Side-chain substitutions in a nanobody directed at a bacterial PIN domain protein

The starting design was a 117-residue nanobody (VHH), modelled against a largely helical surface of a bacterial PIN domain-containing protein. Binding was never measured, and every structure and outcome described here came from computational prediction.

Target sequence: MKVVFDSNILIAALLFPGGRAEAAVANILDGVDDLLISRPIIQEVLSVLATKFSRDKEEFSRVAVVLGEMGELVEPSRRLSVFRDEPDNRILECAVEGEAEAIVTGDKTMLAVGEYEGIRLITLADYLGKPRGGKKRRP

Starting nanobody sequence: QWQLVESGGGLVQAGGSLRLSCTASGFLSRTTSAGWYRQTAGNEREWVAFINILNFGIYADSVKGRFTISRDNAKNTVYLQMNSLKPEDTAVYYCAAYDYSTGYESWGQGTPVTVSS

Computed backbone of the complex, before any changes:
Amino acid sequence: MKVVFDSNILIAALLFPGGRAEAAVANILDGVDDLLISRPIIQEVLSVLATKFSRDKEEFSRVAVVLGEMGELVEPSRRLSVFRDEPDNRILECAVEGEAEAIVTGDKTMLAVGEYEGIRLITLADYLGKPRGGKKRRP
Amino acid sequence: QWQLVESGGGLVQAGGSLRLSCTASGFLSRTTSAGWYRQTAGNEREWVAFINILNFGIYADSVKGRFTISRDNAKNTVYLQMNSLKPEDTAVYYCAAYDYSTGYESWGQGTPVTVSS
């Protein structure tokens, strides 16, 4: 499945040990799902890390590289104003341009939309609960 | 599934440094996260440091700025660099790993660290 992760999911996977955000990223690294990402999403992640957390500049450069390599880099051509919070519009633009099947988010405003141009907006719990063909997770 | 073997523990004077290694007998994949825990006699294990599947280190407040976790997947090894050691760092240090693809968790047998005054 082609998915976009809300910036907050990527941030949580970077900052907090052993949680649902890290499990979601594992699906991407495992090749179960394909991540779509954009430069605005990467910039939002870096901005939040710089504002809220003390990290050295080598770590920030590495975050940008890791995020860009983990996903398919999408360059949105449309500018959308669906949400009041502008970073949420950057997430939607990435999903529209990349033809994502879903956006994974905890944001209640995004979840209230439910679906946009055939793209489902779903919780992290719903994403992790989806079927994966039963046996793909076995050693 | 893996066997995890810790090494690098021992006796060190306060202010000194040690590097712990945790080597897996199997492959540490991109979906494997790992951590270090420590335990003193009569107490529960305390989380010390964690390295996530994106290779970023996360630390307990008591060790921030003194300890650094890293890994080398080519060597199937996780490291804990412990600097500016204090007597309260004295414990048995355990390595643990978790793989998100399989759901398996494994623990090492532990390596004792003693920090003397």

Residues are numbered sequentially along each chain, not by an antibody convention. CDR2 supplied most of the initial interface. Its I53 lay against target E22, V25, A26 and L29 and made a backbone hydrogen bond to E22, while binder L54 and F56 covered a mostly nonpolar patch around target L14. In CDR1, T31 rested on target A26 and D30. In CDR3, Y100 and S101 hydrogen-bonded to target E22 and D30, respectively. Each round tested a substitution in the incumbent, the best design up to that point.

1. Y100I, in CDR3, ranked worse than the starting design. The tyrosine had hydrogen-bonded to target E22 and lain across E22, A23 and A26, whereas isoleucine touched only E22. The backbone bond from binder I53 to that glutamate also disappeared. A shorter side chain without a hydroxyl probably could neither span this stretch of helix nor satisfy the carboxylate.

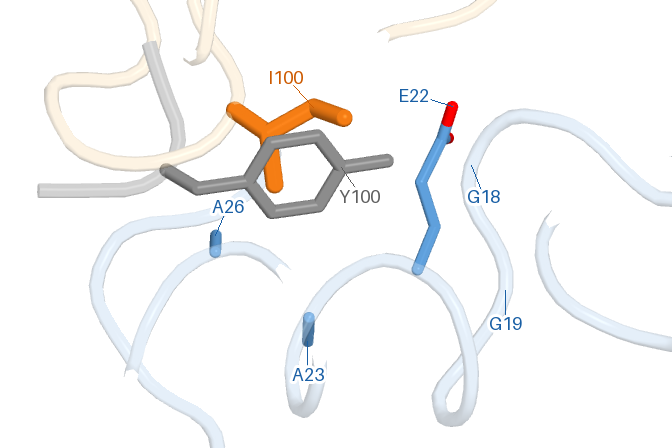
Y100I beside target E22, A23 and A26, with the old side chain in gray, the new one in orange and target residues in blue. These views use one predicted model apiece and draw its polar contacts as dashes; a bond that most other predictions lack is treated as absent in the text.

2. Y100M was predicted to bind more weakly than the incumbent. Methionine reached target G18, E22 and A23 in a shifted pose, but lacked the hydrogen bond to E22 and the contact with A26. Taken with the isoleucine result, this suggested that nonpolar bulk could not replace a ring carrying a hydrogen-bond donor.

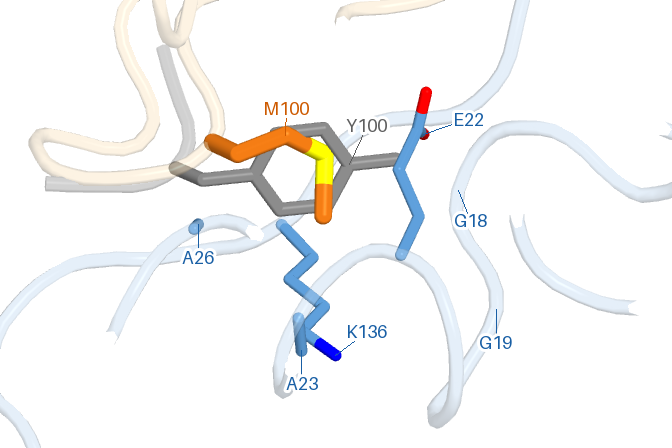
Y100M with target G18, E22, A23 and A26.

3. N52S, in CDR2, left predicted binding essentially unchanged and was not retained. Asparagine had hydrogen-bonded to the backbone of target A13 and L14, which serine only grazed. Meanwhile, binder F56 gained contact with target L49, and binder G57 and Y59 engaged target R55. These gains may have offset the lost bonds.

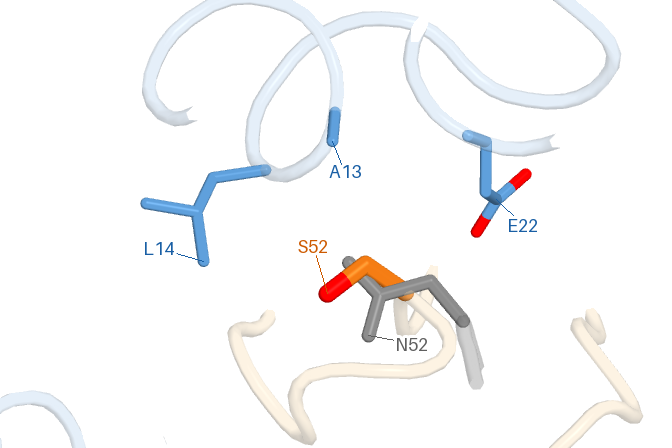
N52S with target A13, L14 and E22.

4. I53Y, in CDR2, scored far below the incumbent. Isoleucine had fitted against target E22, V25, A26 and L29, but the tyrosine variant could not be placed on the target with confidence. Its contacts were therefore unknown, although a plausible inference is that the ring was too large for a site suited to a compact aliphatic group.

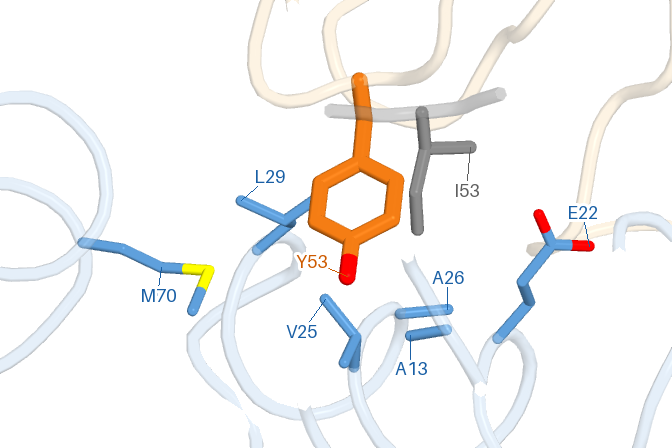
I53Y with target E22, V25, A26 and L29.

5. S101T, in CDR3, ranked about level with the incumbent, which was kept. Threonine preserved the hydrogen bond to target D30 and added some packing against it. Either small hydroxyl side chain thus seemed adequate, with no evident benefit from the extra methyl group.

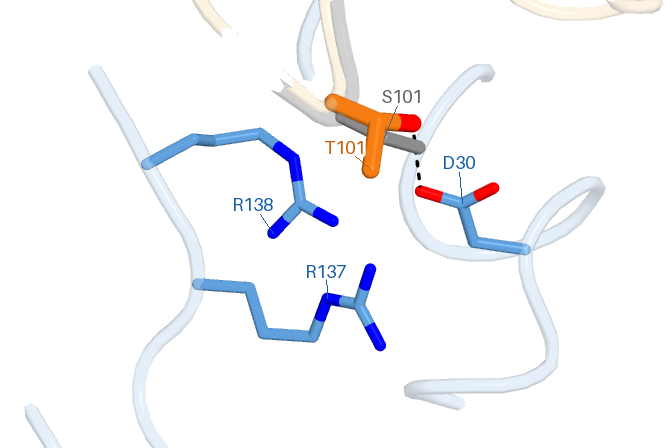
S101T with target D30, R137 and R138.

6. F56I, in CDR2, reduced predicted binding. Phenylalanine had pressed against target L14, R62 and V63, while isoleucine made only glancing contact with these residues and E59. The branched side chain apparently lacked the reach and broad face with which the ring filled this site.

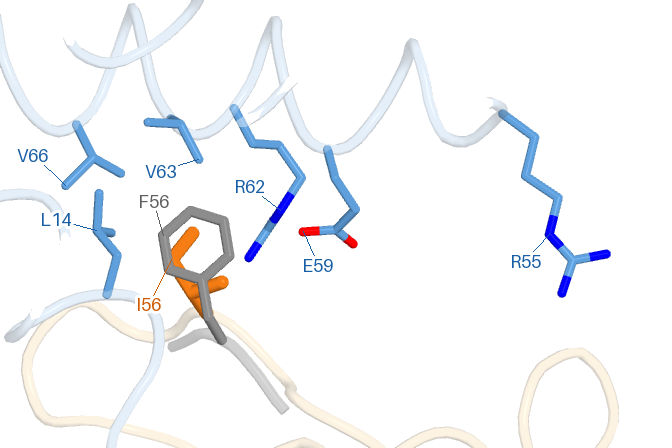
F56I among target L14, E59, R62 and V63.

7. R30Y, in CDR1, ranked worse than the incumbent. Arginine had only brushed target L29, whereas tyrosine lay against it and hydrogen-bonded to its backbone. The contacts did not explain the outcome, which showed that added local interactions need not improve a design as a whole.

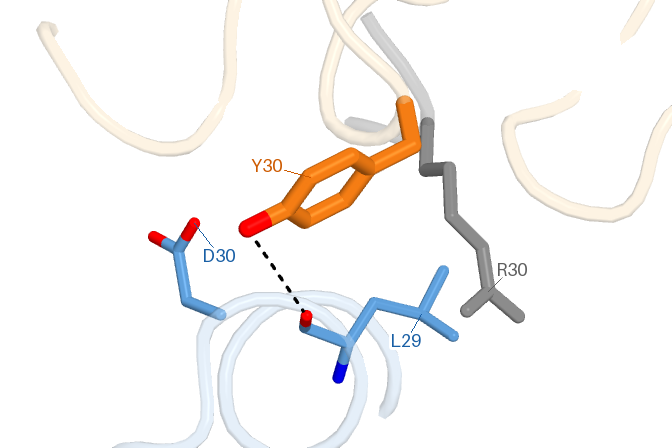
R30Y beside target L29 and D30.

8. I53W was predicted to destabilize the complex severely. As with tyrosine, the close fit of isoleucine against the target helix from E22 to L29 gave way to a model with no reliable binding orientation. The result with this still larger ring supported the idea that room at binder position 53 was limited.

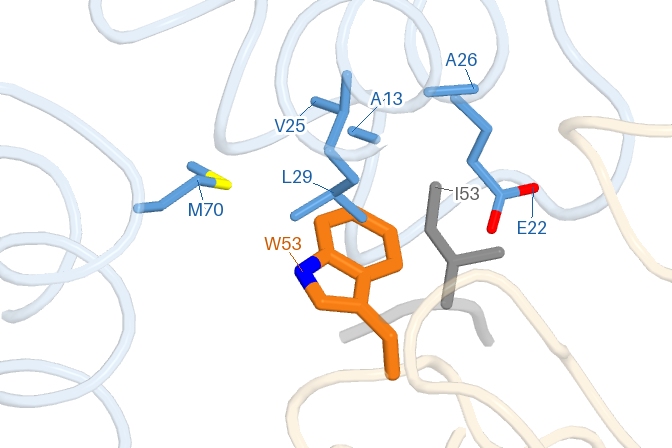
I53W with target E22, V25, A26 and L29.

9. N52G was predicted to bind more tightly and became the incumbent. Glycine gave up the hydrogen bonds to target A13 and L14 and only skimmed P17 and E22. The pose shifted, bringing binder F56 against target L49 and R55 and giving binder G57 a backbone hydrogen bond to R55. Removing the side chain may have let CDR2 settle more favorably. Similar contacts had appeared with serine without a net gain, so the backbone freedom of glycine may also have mattered.

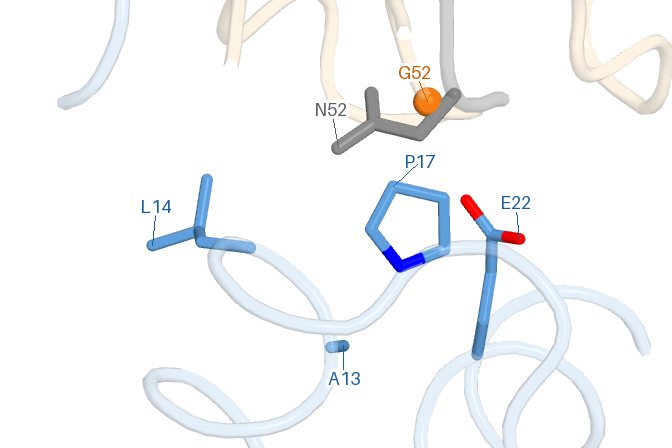
N52G with target A13, L14, P17 and E22.

10. I58N, in CDR2, scored below the new incumbent carrying N52G. Isoleucine had made nonpolar contact with target L15 and F53, which asparagine exchanged for a hydrogen bond to the backbone of target L14. Binder Y37 and F50 also picked up the target's terminal P139. These additions apparently did not repay the loss of hydrophobic packing.

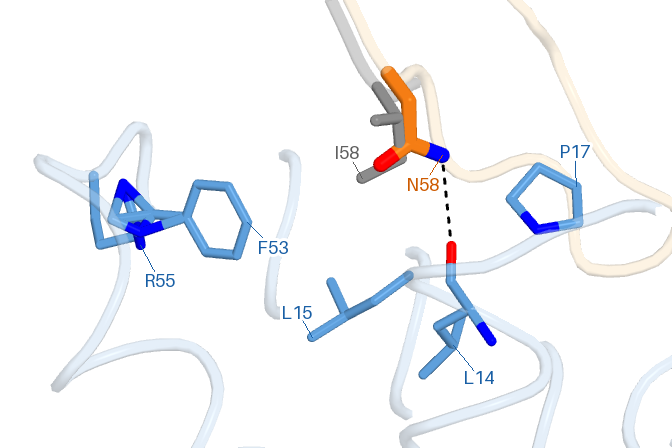
I58N with target L14, L15 and F53.

11. G52L ranked far worse than the incumbent. Where glycine had made little contact, leucine lodged against target L14, L15, F16, P17 and E22. The pose moved, binder F56 left target L49 and R55 for R62, and binder G57 lost its bond to target R55. Leucine probably acted as a wedge, making contacts of its own at the expense of the rest of the loop.

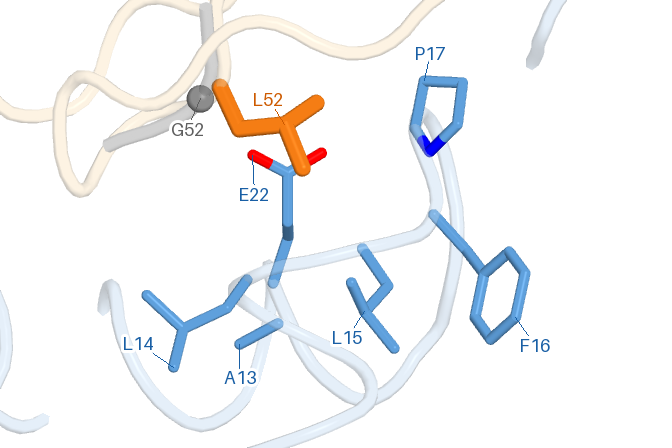
G52L among target L14, L15, F16, P17 and E22.

12. Y104P, in CDR3, was predicted to weaken binding. Neither residue made persistent contact with the target, so the interface offered no direct explanation. Proline restricts the backbone and removes an amide hydrogen, and it may have disturbed the conformation of the loop.

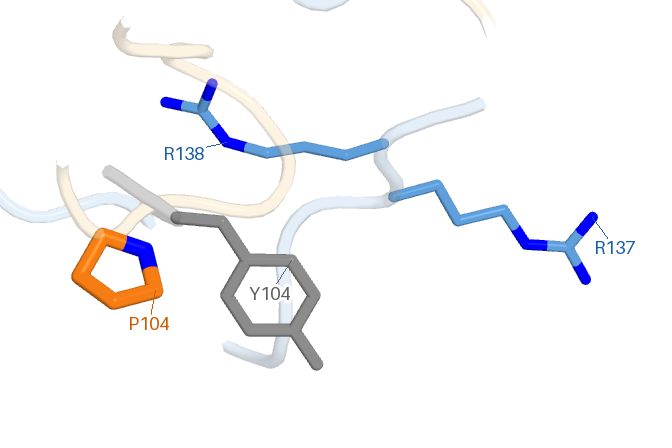
Y104P with target R137 and R138.

13. I53Y, now tested in the N52G background, again scored far below the incumbent. Isoleucine had retained its backbone bond to target E22 and its seat on V25, A26 and L29, while the variant yielded no trustworthy pose. A neighboring glycine evidently did not make the aromatic ring acceptable.

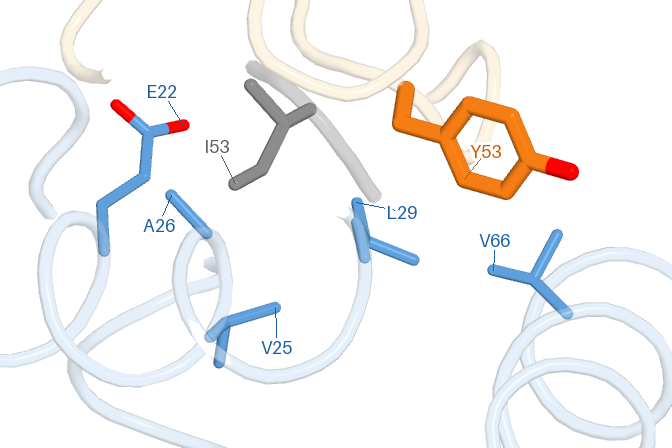
I53Y laid onto the earlier design's pose, with target E22, V25, A26, L29 and V66.

14. S33G, in CDR1, improved predicted binding and was carried forward alongside N52G. Serine had lightly touched target P17 and E22, and glycine had no lasting contact. The gains appeared in CDR3, where binder Y98 came against target G18 and hydrogen-bonded both to its backbone and to E22. Binder R30 and Y100 lost hydrogen bonds to the backbone of target L29 and G18, respectively. The benefit was probably indirect, with removal of the serine side chain giving Y98 room to approach.

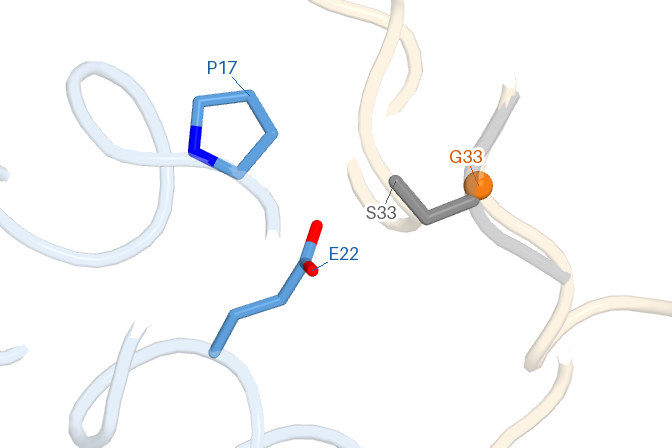
S33G beside target P17 and E22.

15. T31Y, in CDR1, ranked far worse than the N52G+S33G incumbent. Threonine had sat against target A26 and L29, and with tyrosine no dependable arrangement of the complex emerged. Binder I53 contacted the same target residues, so the result suggested that this face of the helix lay too close to the nanobody to admit a large ring from either position.

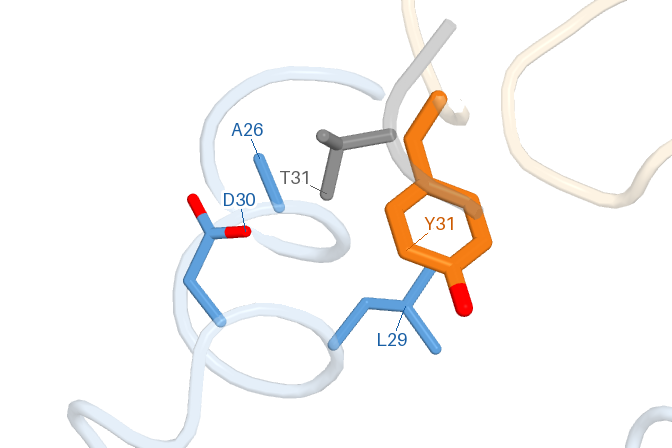
T31Y with target A26, L29 and D30.

16. S101H was predicted to bind much more weakly than the incumbent. Histidine kept the hydrogen bond to target D30 and also leaned against it, while binder Y98 lost its packing on target E22. These modest changes did not readily account for so large a decline. Since threonine had been tolerated in the starting design, the bulk of the imidazole may have been responsible.

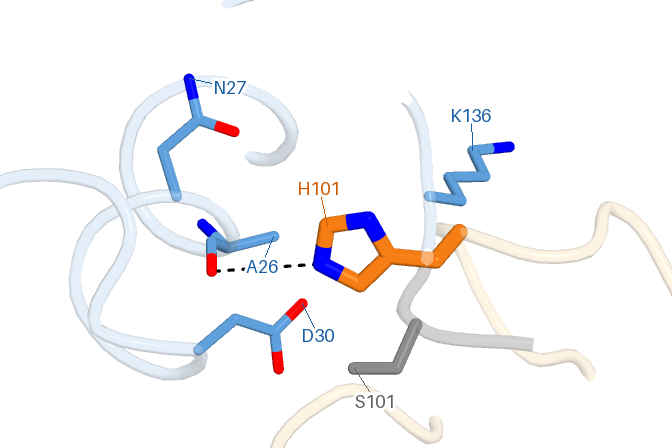
S101H with target A26, N27 and D30.

The best design overall was N52G+S33G, which ranked far better than the starting nanobody and had a confidently predicted interface. Both retained substitutions removed a side chain, and both were accompanied by new contacts from other binder residues.

Final nanobody sequence: QWQLVESGGGLVQAGGSLRLSCTASGFLSRTTGAGWYRQTAGNEREWVAFIGILNFGIYADSVKGRFTISRDNAKNTVYLQMNSLKPEDTAVYYCAAYDYSTGYESWGQGTPVTVSS

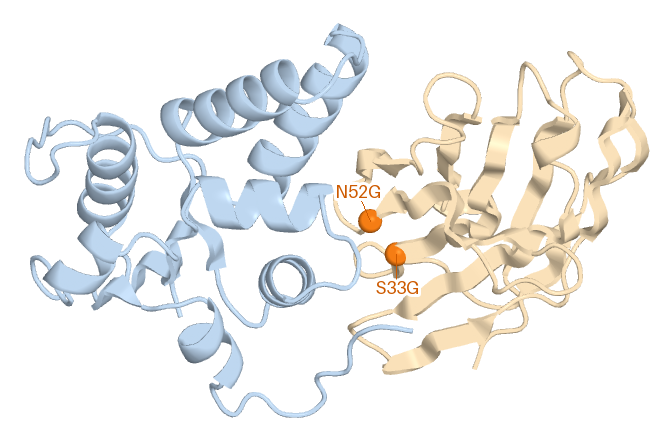
The whole final complex, with the target in pale blue, the binder in pale orange and the S33G and N52G positions as orange spheres.

For this target, the predictions favored an interface carried by a hydrophobic CDR2. Binder position 53 called for a compact aliphatic side chain, with isoleucine lying against target V25, A26 and L29. Position 56 favored the aromatic reach of phenylalanine among target L14, L49, F53, R55, E59 and V63, and position 58 did better with isoleucine than with asparagine. Binder L54, which was never varied, extended this surface over target A13, L14, V25 and M70, while binder G57 and Y59 held target R55.

The polar contacts centered on target E22, which accepted hydrogen bonds from binder Y98, Y100 and the backbone of I53, and on target D30, which paired with binder S101. The predictions accordingly favored tyrosine at binder position 100 and a small hydroxyl residue at 101, together with glycine at 33 and 52, where leaving space appeared more useful than touching the target. They disfavored bulky side chains at binder positions 31, 52, 53 and 101, nonaromatic replacements at 56 and 100, tyrosine at 30 and proline at 104.